A loop leucine, surrounded by side chains from both antibody chains, marked the site on the HIT domain of the Arabidopsis thaliana bifunctional bis(5'-adenosyl)-triphosphatase/adenylylsulfatase FHIT. All structures and binding effects were model predictions, and experiments might show otherwise.

Target sequence: SYAFGPYKIDPREVFYATPLSYAMVNLRPLLPAHVLVCPRRLVPRFTDLTADETSDLWLTAQKVGSKLETFHNASSLTLAIQDGPQAGQTVPHVHIHILPRKGGDFEK

Starting antibody Fv: VH: QVQLVQSGAEVKKPGASVKVSCKASGYIDAFLPINWMRQAPGQGLEWMGWILPVDGMTKYADKFQGRVTFTLDTSISTAYMELSRLRSDDTAVYYCARLKSKFSTELEYWGQGTLVTVSS VL: DVVMTQSPLSLPVTLGQPASISCRSSQSLLDSNGDNLLHWYLQKPGQSPQLLIYKASNRASGVPDRFSGSGSGTDFTLKISRVEAEDVGVYYCMQTIKAPVTFGQGTKLEIK

This is the structural model for those sequences.
């Protein structure tokens, strides 16, 4: 009962939800096991969120991010939205990527 | 829509390393992994793993763990695959490839391939 | 690892006649959305693989409708209703349900 754009999300990938938002982890082999935080409503663009949705989305991201940082023994987080096709949004549904960071992540 | 252009053929001796590049026309999507495959002469395709541009996260197939390194230079939209301690059975055409979108499950965009020959 | 087995490995076909290629997996490729994560590629001589069919039965953009895919779970089929000269090459099935991603051995289609 969770959707991401035109796709149905496997309930096993959703590990936290509020009335307005959900958090999921990708289990597919050709994608990283990243956490995404999404509004429950199919909202294509960030500016189309209501105030309540925006607040709930970011508070959910904050809570989930804190737990992920601890779980991965990380010391930092990157939280990012690709909003719109020119920013690389390939699925028209708002989503926050949450990435735990450790020392050396950018030394490639 | 997306073109992946790879570096030219290489000839190497056993024990050496090789670094193959894969340049995306346009941009590298930060959240779509660049995958690497190889194909030995007259053989099928073998998946080697991927690198994620946004944070450099990698996944390596167990067979190549410890010998392969994927890197990126996002400023020139280019991914690299380096294979070390080359053996004659590493002779193959190496391909980069990418998904169409975050929820696609198939590799739609492929580079033209890079022949690496390992001979003494 | 998920083992992908293709048959036949060599497929000589008369121009204009149908062709059929089978792919069997050692595990079900059906995901929780009801999608079969099995894809078909054609590698023409001297070229990189090109996507023909994704998720067992969906034609990729620009692929002629003489190509069709079917099957579910562990048994899959690619059909060409009327083989043309441009169809020559090696056909591969690929699964993306589990890492490592694996391919069939290939089926070499030739005009006899």
């Amino acid at each position: 009962s969770y959707a991401f754009g035109p796709y149905k999300i496997d309930p096993r990938e959703v590990f936290y939800a509020t009335p307005l938002s959900y958090a999921m982890v990708n289990l597919r082999p050709l994608l990283p096991a990243h956490v995404l935080v999404c509004p429950r409503r199919l909202v294509p663009r960030f500016t189309d969120l209501t105030a309540d949705e925006t607040s709930d989305l970011w508070l959910t991201a904050q809570k989930v991010g804190s737990k992920l940082e601890t779980f991965h023994n990380a010391s930092s987080l990157t939280l990012a939205i690709q909003d719109g096709p020119q920013a690389g949004q390939t699925v028209p549904h708002v989503h926050i990527h949450i990435l735990p960071r450790k020392g050396g992540d950018f030394e490639k | 829509q997306v073109q992946l252009v790879q570096s030219g053929a290489e000839v190497k001796k056993p024990g050496a390393s090789v670094k193959v590049s894969c340049k995306a026309s346009g941009y590298i999507d930060a959240f779509l992994p660049i995958n690497w495959m190889r194909q030995a002469p007259g053989q099928g395709l073998e998946w080697m793993g991927w690198i994620l541009p946004v944070d450099g996260m990698t996944k390596y197939a167990d067979k190549f763990q410890g010998r392969v390194t994927f890197t990126l230079d996002t400023s020139i939209s280019t991914a690299y695959m380096e294979l070390s301690r080359l053996r004659s059975d590493d002779t193959a055409v190496y391909y980069c490839a990418r998904l169409k979108s975050k929820f696609s499950t198939e590799l739609e965009y492929w580079g033209q391939g890079t022949l690496v020959t390992v001979s003494s | 690892d998920v083992v992908m087995t293709q048959s036949p490995l060599s497929l000589p076909v008369t121009l204009g006649q149908p062709a059929s290629i089978s792919c069997r997996s050692s595990q079900s490729l059906l995901d929780s959305n009801g999608d079969n994560l099995l894809h078909w590629y054609l590698q023409k001589p001297g070229q990189s693989p090109q996507l023909l069919i994704y998720k067992a039965s969906n034609r990729a953009s620009g692929v002629p409708d003489r190509f069709s895919g079917s099957g579910s779970g562990t048994d899959f089929t690619l059909k060409i209703s009327r083989v043309e000269a441009e169809d020559v090459g090696v056909y591969y099935c690929m699964q993306t349900i589990k890492a490592p991603v694996t391919f069939g051995q290939g089926t070499k289609l030739e005009i006899k």

Residues were numbered sequentially along each chain, not by an antibody scheme. The leucine, target Leu30, initially lay against heavy-chain Trp47, Trp50, Leu99 and Leu107 and light-chain Thr96 and Val101. Each trial was built on and compared with the running best, at first the starting design.

In trial 1, light-chain p.Ser32Glu was predicted to be tolerated. The CDR-L1 serine had hydrogen-bonded to target Asp10, whereas glutamate rested against it, bringing like charges together. This carried no evident net cost, but the mutation was not kept.

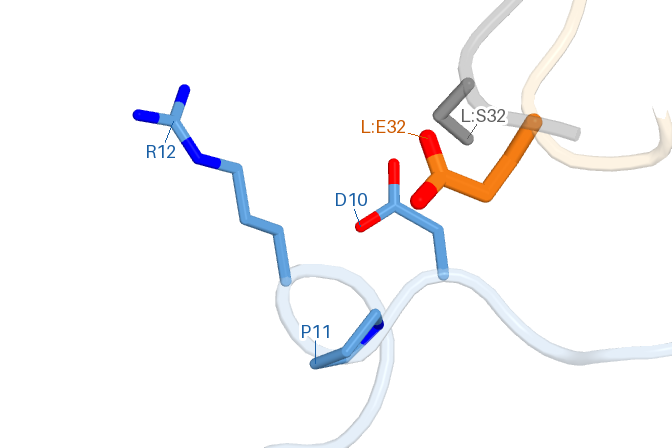
Light-chain p.Ser32Glu is shown with the old side chain gray, the new one orange and target Asp10, Pro11 and Arg12 blue. Here and below, any dashes link polar atoms that lie close in one sampled model; the text counts only contacts that most of the models share.

Trial 2, heavy-chain p.Phe103Ser, left predicted affinity about the same and was not retained. The CDR-H3 phenylalanine had covered target Phe4, Tyr7, Ile9 and Met24. Serine kept only Tyr7 but hydrogen-bonded to it, and new bonds elsewhere, to target Gly88 and Arg28, may have helped offset the lost packing.

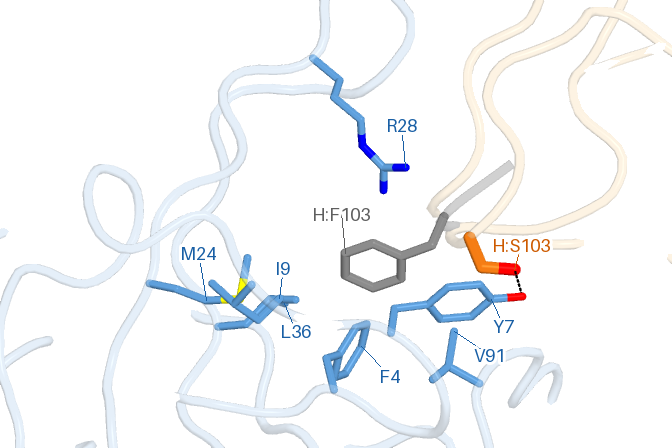
Heavy-chain p.Phe103Ser is shown with target Phe4, Tyr7, Ile9 and Met24.

With heavy-chain p.Asp29Gln + p.Leu32Trp + p.Gly56Tyr in trial 3, predicted affinity decreased sharply. In CDR-H1, Asp29 had hydrogen-bonded to target Gln82 and Leu32 had grazed target Leu31, while CDR-H2 Gly56 hardly reached the target. The larger replacements may have crowded these loops, but no reliable complex emerged to show this.

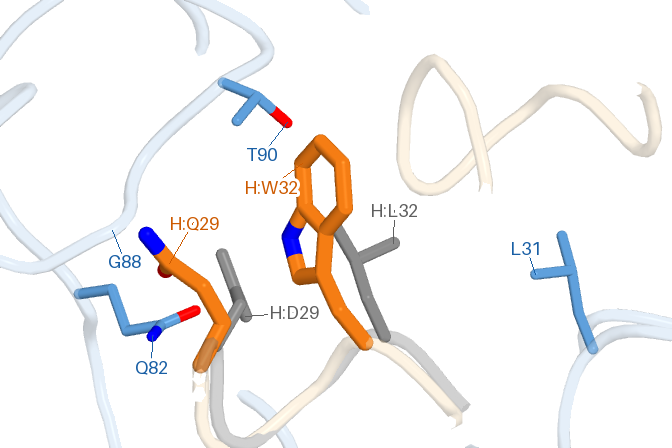
Heavy-chain p.Asp29Gln + p.Leu32Trp appear with target Leu31, Gln82, Gly88 and Thr90.

Trial 4 combined heavy-chain p.Asp29Asn + p.Phe31Gln with light-chain p.Thr96Phe and was predicted to be severely damaging. It altered the aspartate bonded to target Gln82, the CDR-H1 ring lying on target Gln82 and His97, and a CDR-L3 neighbor of target Leu30. The new binding geometry was uncertain, and no single mutation could be blamed.

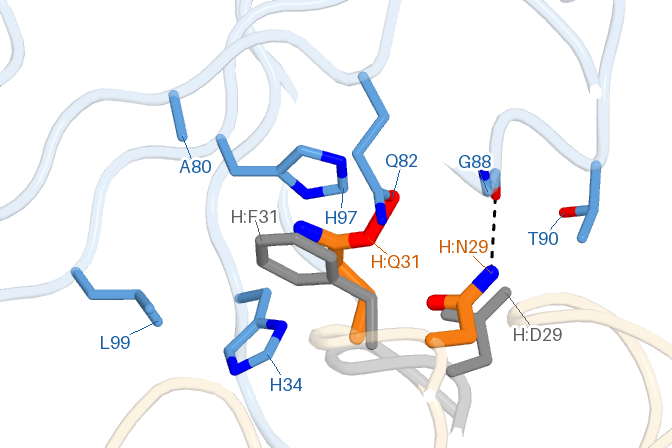
Heavy-chain p.Asp29Asn + p.Phe31Gln appear with target Gln82, Thr90 and His97.

Heavy-chain p.Lys102Pro decreased predicted affinity in trial 5. The CDR-H3 lysine had hydrogen-bonded to target Gln82 and leaned on target His97. The variant could not be placed confidently, but proline, which restricts the backbone and lacks an amide hydrogen, may have distorted the loop.

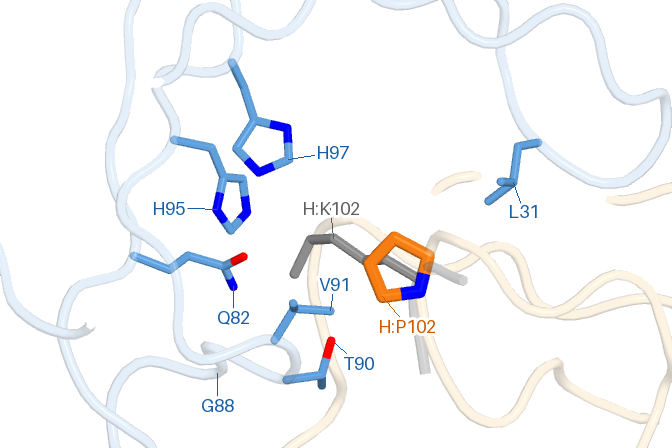
Heavy-chain p.Lys102Pro is drawn with target Gln82, Thr90 and His97.

Predicted affinity hardly moved with heavy-chain p.Lys100Thr in trial 6. This CDR-H3 lysine had only brushed target Thr90, and threonine made no lasting contact, so there was apparently little to lose. The starting design remained the running best.

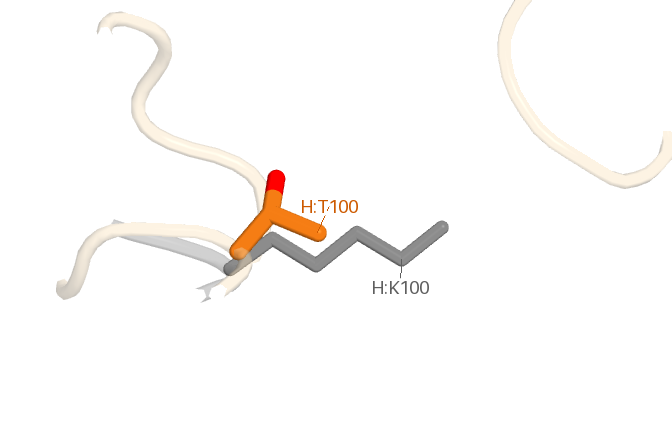
Heavy-chain p.Lys100Thr is shown with no target residue near enough to draw.

In trial 7, heavy-chain p.Ala30Lys + p.Lys102Ser with light-chain p.Leu30Val increased predicted affinity, giving a new running best. Heavy-chain Lys30 made a backbone hydrogen bond to target Gln82, which alanine had only grazed. At heavy-chain position 102, the lysine's contacts gave way to bonds from the serine backbone to target Asn26 and Thr90. Neither light-chain residue engaged the target steadily. The backbone bonds suggested better-seated loops, although the mutations were not tested separately.

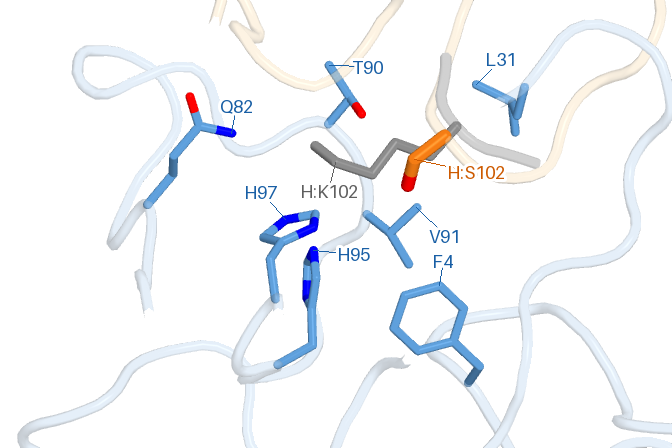
Heavy-chain p.Lys102Ser is shown with target Gln82, Thr90 and His97.

Trial 8, heavy-chain p.Trp50Met, was predicted to be damaging. The CDR-H2 tryptophan had rested on target Pro32, whereas methionine lay against target Leu30, and heavy-chain Asp29 lost its bond to target Gln82. A flexible side chain probably supported this target loop less well than a broad, rigid ring.

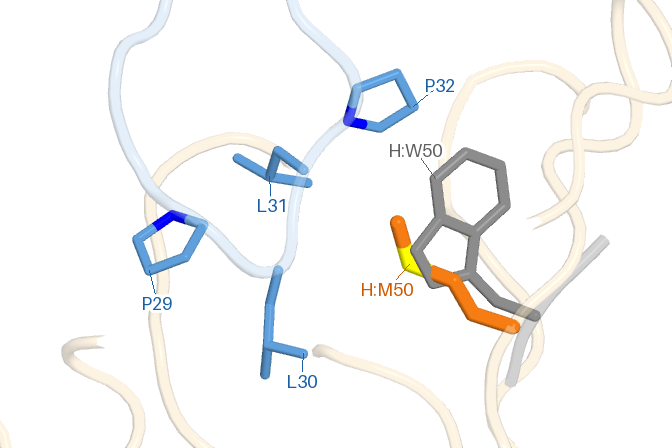
Heavy-chain p.Trp50Met appears beside target Pro29, Leu30, Leu31 and Pro32.

Light-chain p.Ser32Glu recurred in trial 9 and decreased predicted affinity. Serine had only skimmed target Asp10, Arg12 and Glu13. Glutamate packed against Arg12 and bonded to it through the backbone, but sat near the negative Glu13, and heavy-chain Trp47 lost contact with target Leu30. Since a similar charge pairing had been tolerated in trial 1, the cost seemed to depend on the surrounding design.

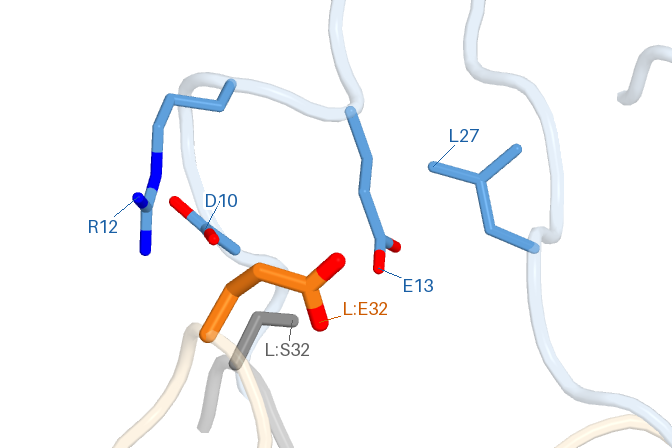
Light-chain p.Ser32Glu is drawn with target Asp10, Arg12 and Glu13.

Heavy-chain p.Ser101Asn, in trial 10, was predicted to be advantageous and was carried forward. The CDR-H3 asparagine preserved serine's hydrogen bond to target Tyr7 and its contact with target Thr90, and also reached target Val91. A slightly longer polar side chain plausibly filled the space better. Nearby, heavy-chain Phe103 and Thr105 gained contacts with target Arg28.

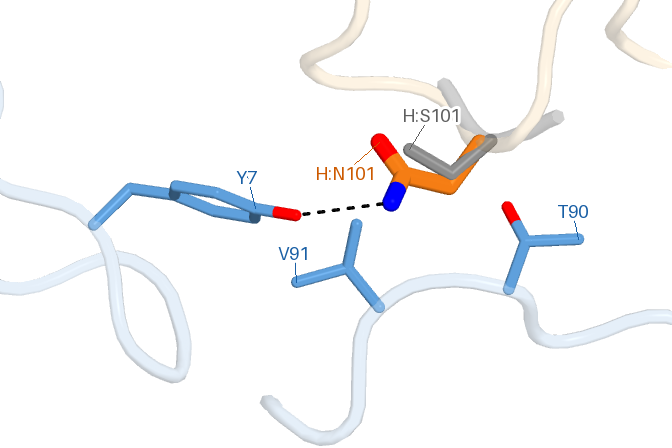
Heavy-chain p.Ser101Asn is shown with target Tyr7, Thr90 and Val91.

Trial 11 introduced heavy-chain p.Pro33Met, and predicted affinity decreased greatly. The CDR-H1 proline had fitted against target Leu31 and Pro32. Methionine met target Leu30 and Leu31 instead, while heavy-chain Trp47 and Trp50 both lost target Leu30, suggesting that the longer side chain disrupted the pocket around that leucine.

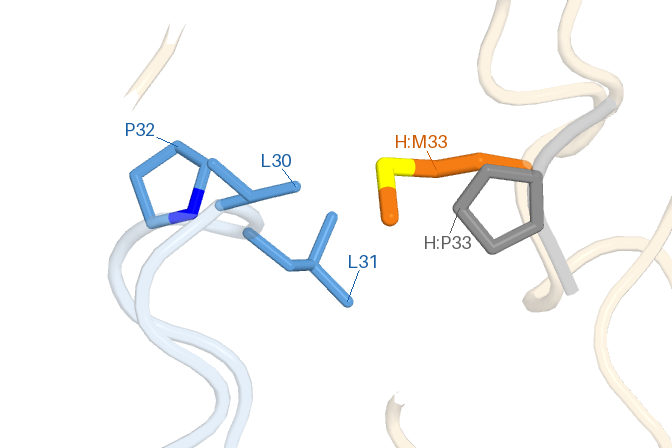
Heavy-chain p.Pro33Met appears with target Leu30, Leu31 and Pro32.

In trial 12, heavy-chain p.Asp29Thr + p.Asn101Ser with light-chain p.Val101Tyr was predicted to be highly damaging. Threonine lacked the aspartate's hydrogen bonds to target Gln82 and Thr90, and serine scarcely reached target Tyr7. The CDR-L3 tyrosine kept valine's contact with target Leu30 and bonded to the backbone of target Pro29, but heavy-chain Trp47 and Trp50 parted from the leucine. Both lost bonds and crowding may have contributed.

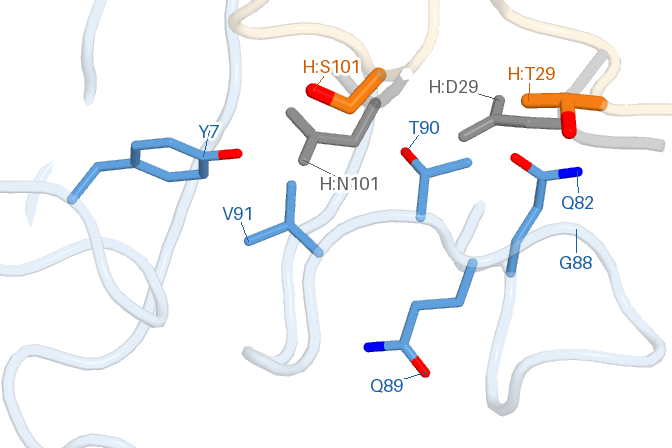
Heavy-chain p.Asp29Thr + p.Asn101Ser are drawn with target Tyr7, Gln82, Thr90 and Val91.

With heavy-chain p.Lys100Phe in trial 13, predicted affinity increased slightly, and the variant became the running best. Lysine had made only glancing contact with target Thr90, and phenylalanine found no steady partner, so direct contacts did not explain the gain. The effect may have been indirect: light-chain Asn33 bonded to the backbone of target Lys8, and light-chain Lys55 no longer sat near the like-charged target Arg28.

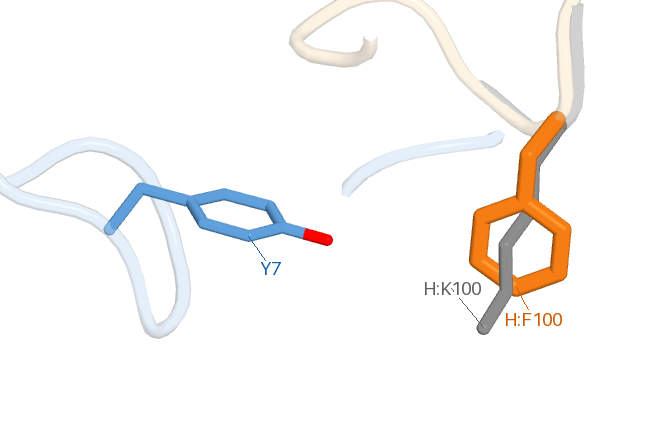
Heavy-chain p.Lys100Phe is shown with target Tyr7.

Trial 14, heavy-chain p.Leu99Ile + p.Ser102Pro with light-chain p.Ile97Leu, brought a large decrease in predicted affinity. The new isoleucine still met target Leu30 and Leu31, and the light-chain position remained at the fringe of target Pro29. Proline, however, lost the serine's backbone bond to target Thr90. Together with trial 5, this made proline the likeliest cause, though it was not isolated here.

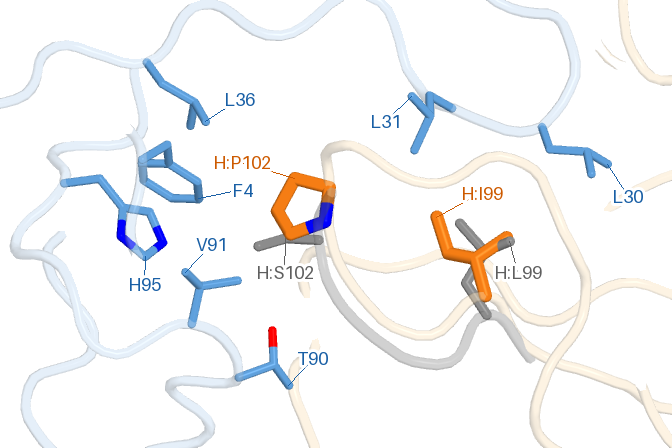
Heavy-chain p.Leu99Ile + p.Ser102Pro appear with target Leu30, Leu31, Thr90 and Val91.

Heavy-chain p.Tyr27His with light-chain p.Ser32Gln + p.Thr96Gln was predicted to be damaging in trial 15. The CDR-H1 tyrosine had spanned target Pro85 and Gln86, whereas histidine bonded to the glutamine but left the proline. Light-chain position 32 switched its hydrogen bond from target Glu13 to Arg12, and light-chain Gln96 touched target Pro29 as well as Leu30. Possible costs included a larger polar group beside the leucine and the loss of a salt bridge between light-chain Asp31 and target Arg28.

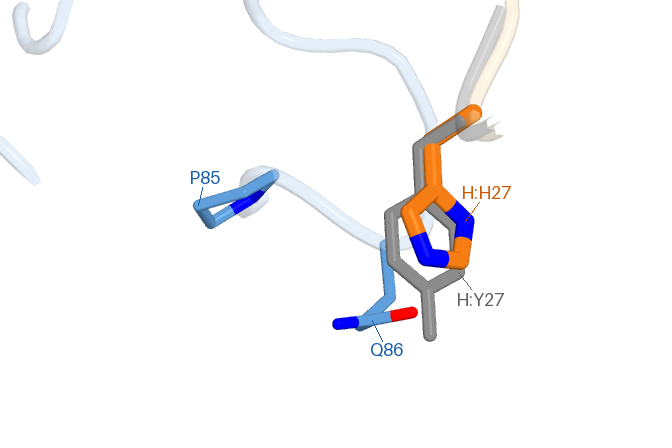
Heavy-chain p.Tyr27His is drawn with target Pro85 and Gln86.

In trial 16, heavy-chain p.Pro33Gly + p.Leu99Pro + p.Phe103Leu decreased predicted affinity steeply. The original residues had covered target Leu30, Leu31 and Pro32 and the patch formed by target Phe4, Tyr7 and Ile9. No dependable structure resulted. Because serine had earlier been tolerated at heavy-chain position 103, suspicion fell mainly on the other two mutations, both of which changed backbone flexibility.

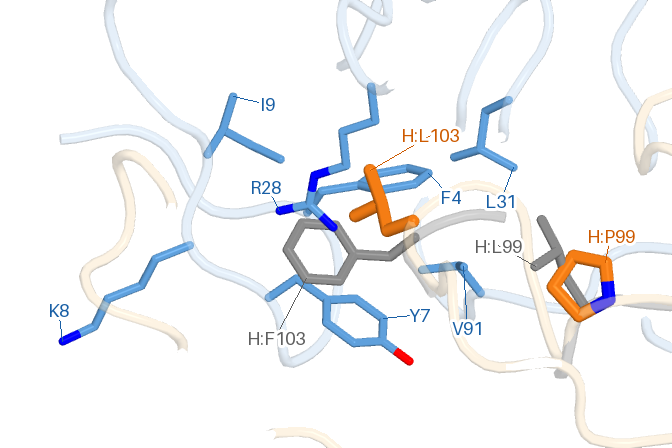
Heavy-chain p.Leu99Pro + p.Phe103Leu appear with target Phe4, Tyr7, Ile9 and Leu31.

Trial 17, heavy-chain p.Lys30Tyr + p.Asn101Ser + p.Leu107Ile, was predicted to be strongly damaging. Tyrosine made no stable contact where lysine had brushed target Gln82, and isoleucine preserved the CDR-H3 contact with target Leu30. Serine lost target Tyr7 and Val91, while heavy-chain Asp29 lost its bond to target Gln82. This agreed with the preference for asparagine in trial 10, without assigning the whole decrease to its removal.

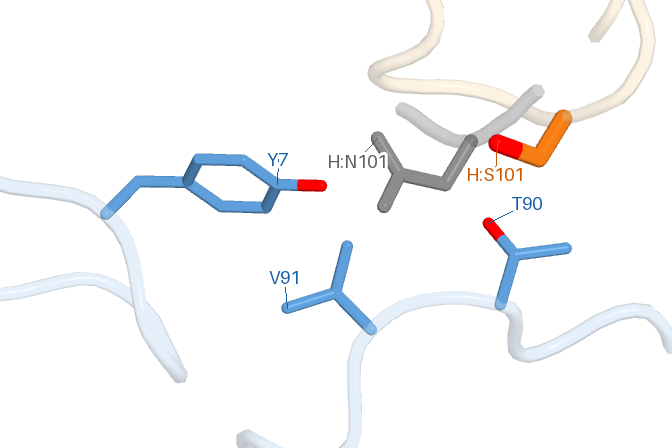
Heavy-chain p.Asn101Ser is shown with target Tyr7, Thr90 and Val91.

With heavy-chain p.Ile28Asn + p.Lys30Asp + p.Phe103Met in trial 18, predicted affinity decreased. Both CDR-H1 positions remained marginal to the interface, and methionine retained the packing on target Phe4, Tyr7 and Ile9 while adding a backbone bond to target Arg28. The cost may have arisen elsewhere, as heavy-chain Ser102 lost its bond to target Thr90 and light-chain Asn33 its bond to target Lys8.

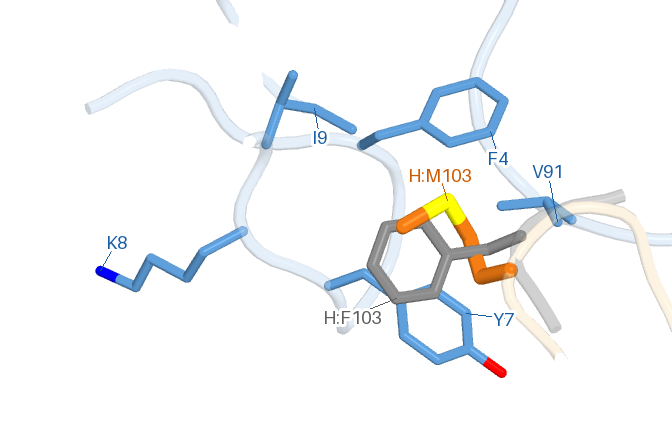
Heavy-chain p.Phe103Met is drawn with target Phe4, Tyr7 and Ile9.

The best design overall came from trial 13 and carried heavy-chain p.Ala30Lys + p.Lys100Phe + p.Ser101Asn + p.Lys102Ser with light-chain p.Leu30Val. Its predicted affinity was far above that of the starting design, and its interface was modelled with moderate confidence.

Final design: VH: QVQLVQSGAEVKKPGASVKVSCKASGYIDKFLPINWMRQAPGQGLEWMGWILPVDGMTKYADKFQGRVTFTLDTSISTAYMELSRLRSDDTAVYYCARLFNSFSTELEYWGQGTLVTVSS VL: DVVMTQSPLSLPVTLGQPASISCRSSQSLVDSNGDNLLHWYLQKPGQSPQLLIYKASNRASGVPDRFSGSGSGTDFTLKISRVEAEDVGVYYCMQTIKAPVTFGQGTKLEIK

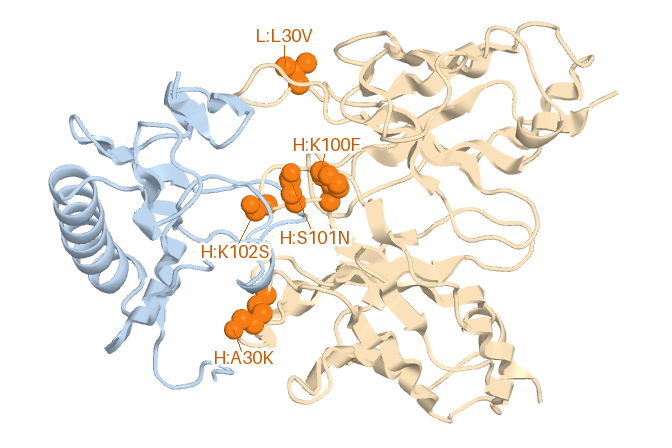
The whole final complex is shown with the target pale blue, the binder pale orange and the side chains that differ from the start as orange spheres.

Overall, the predictions favored a snug, largely hydrophobic pocket for target Leu30, Leu31 and Pro32. It was formed by tryptophans at heavy-chain positions 47 and 50, proline at 33 and leucines at 99 and 107, together with compact light-chain Thr96 and Val101. Beside it, they favored short polar residues: heavy-chain Asp29 bonding to target Gln82 and Thr90, heavy-chain Asn101 bridging target Tyr7 and Val91, and heavy-chain Ser102 offering its backbone to target Thr90. Aromatic heavy-chain Tyr27, Phe31 and Phe103 covered the flanks, although the last was replaceable in the starting design.

Single mutations supported heavy-chain Pro33, Trp50 and Asn101 most directly, and heavy-chain Phe100 weakly, while the other preferences rested on contacts and combined mutations. The predictions disfavored methionine at heavy-chain position 33 or 50, proline at heavy-chain position 102 and, depending on context, glutamate at light-chain position 32 beside the target's acidic residues. Less certainly, they also disfavored replacing heavy-chain Asp29 or adding light-chain bulk around target Leu30.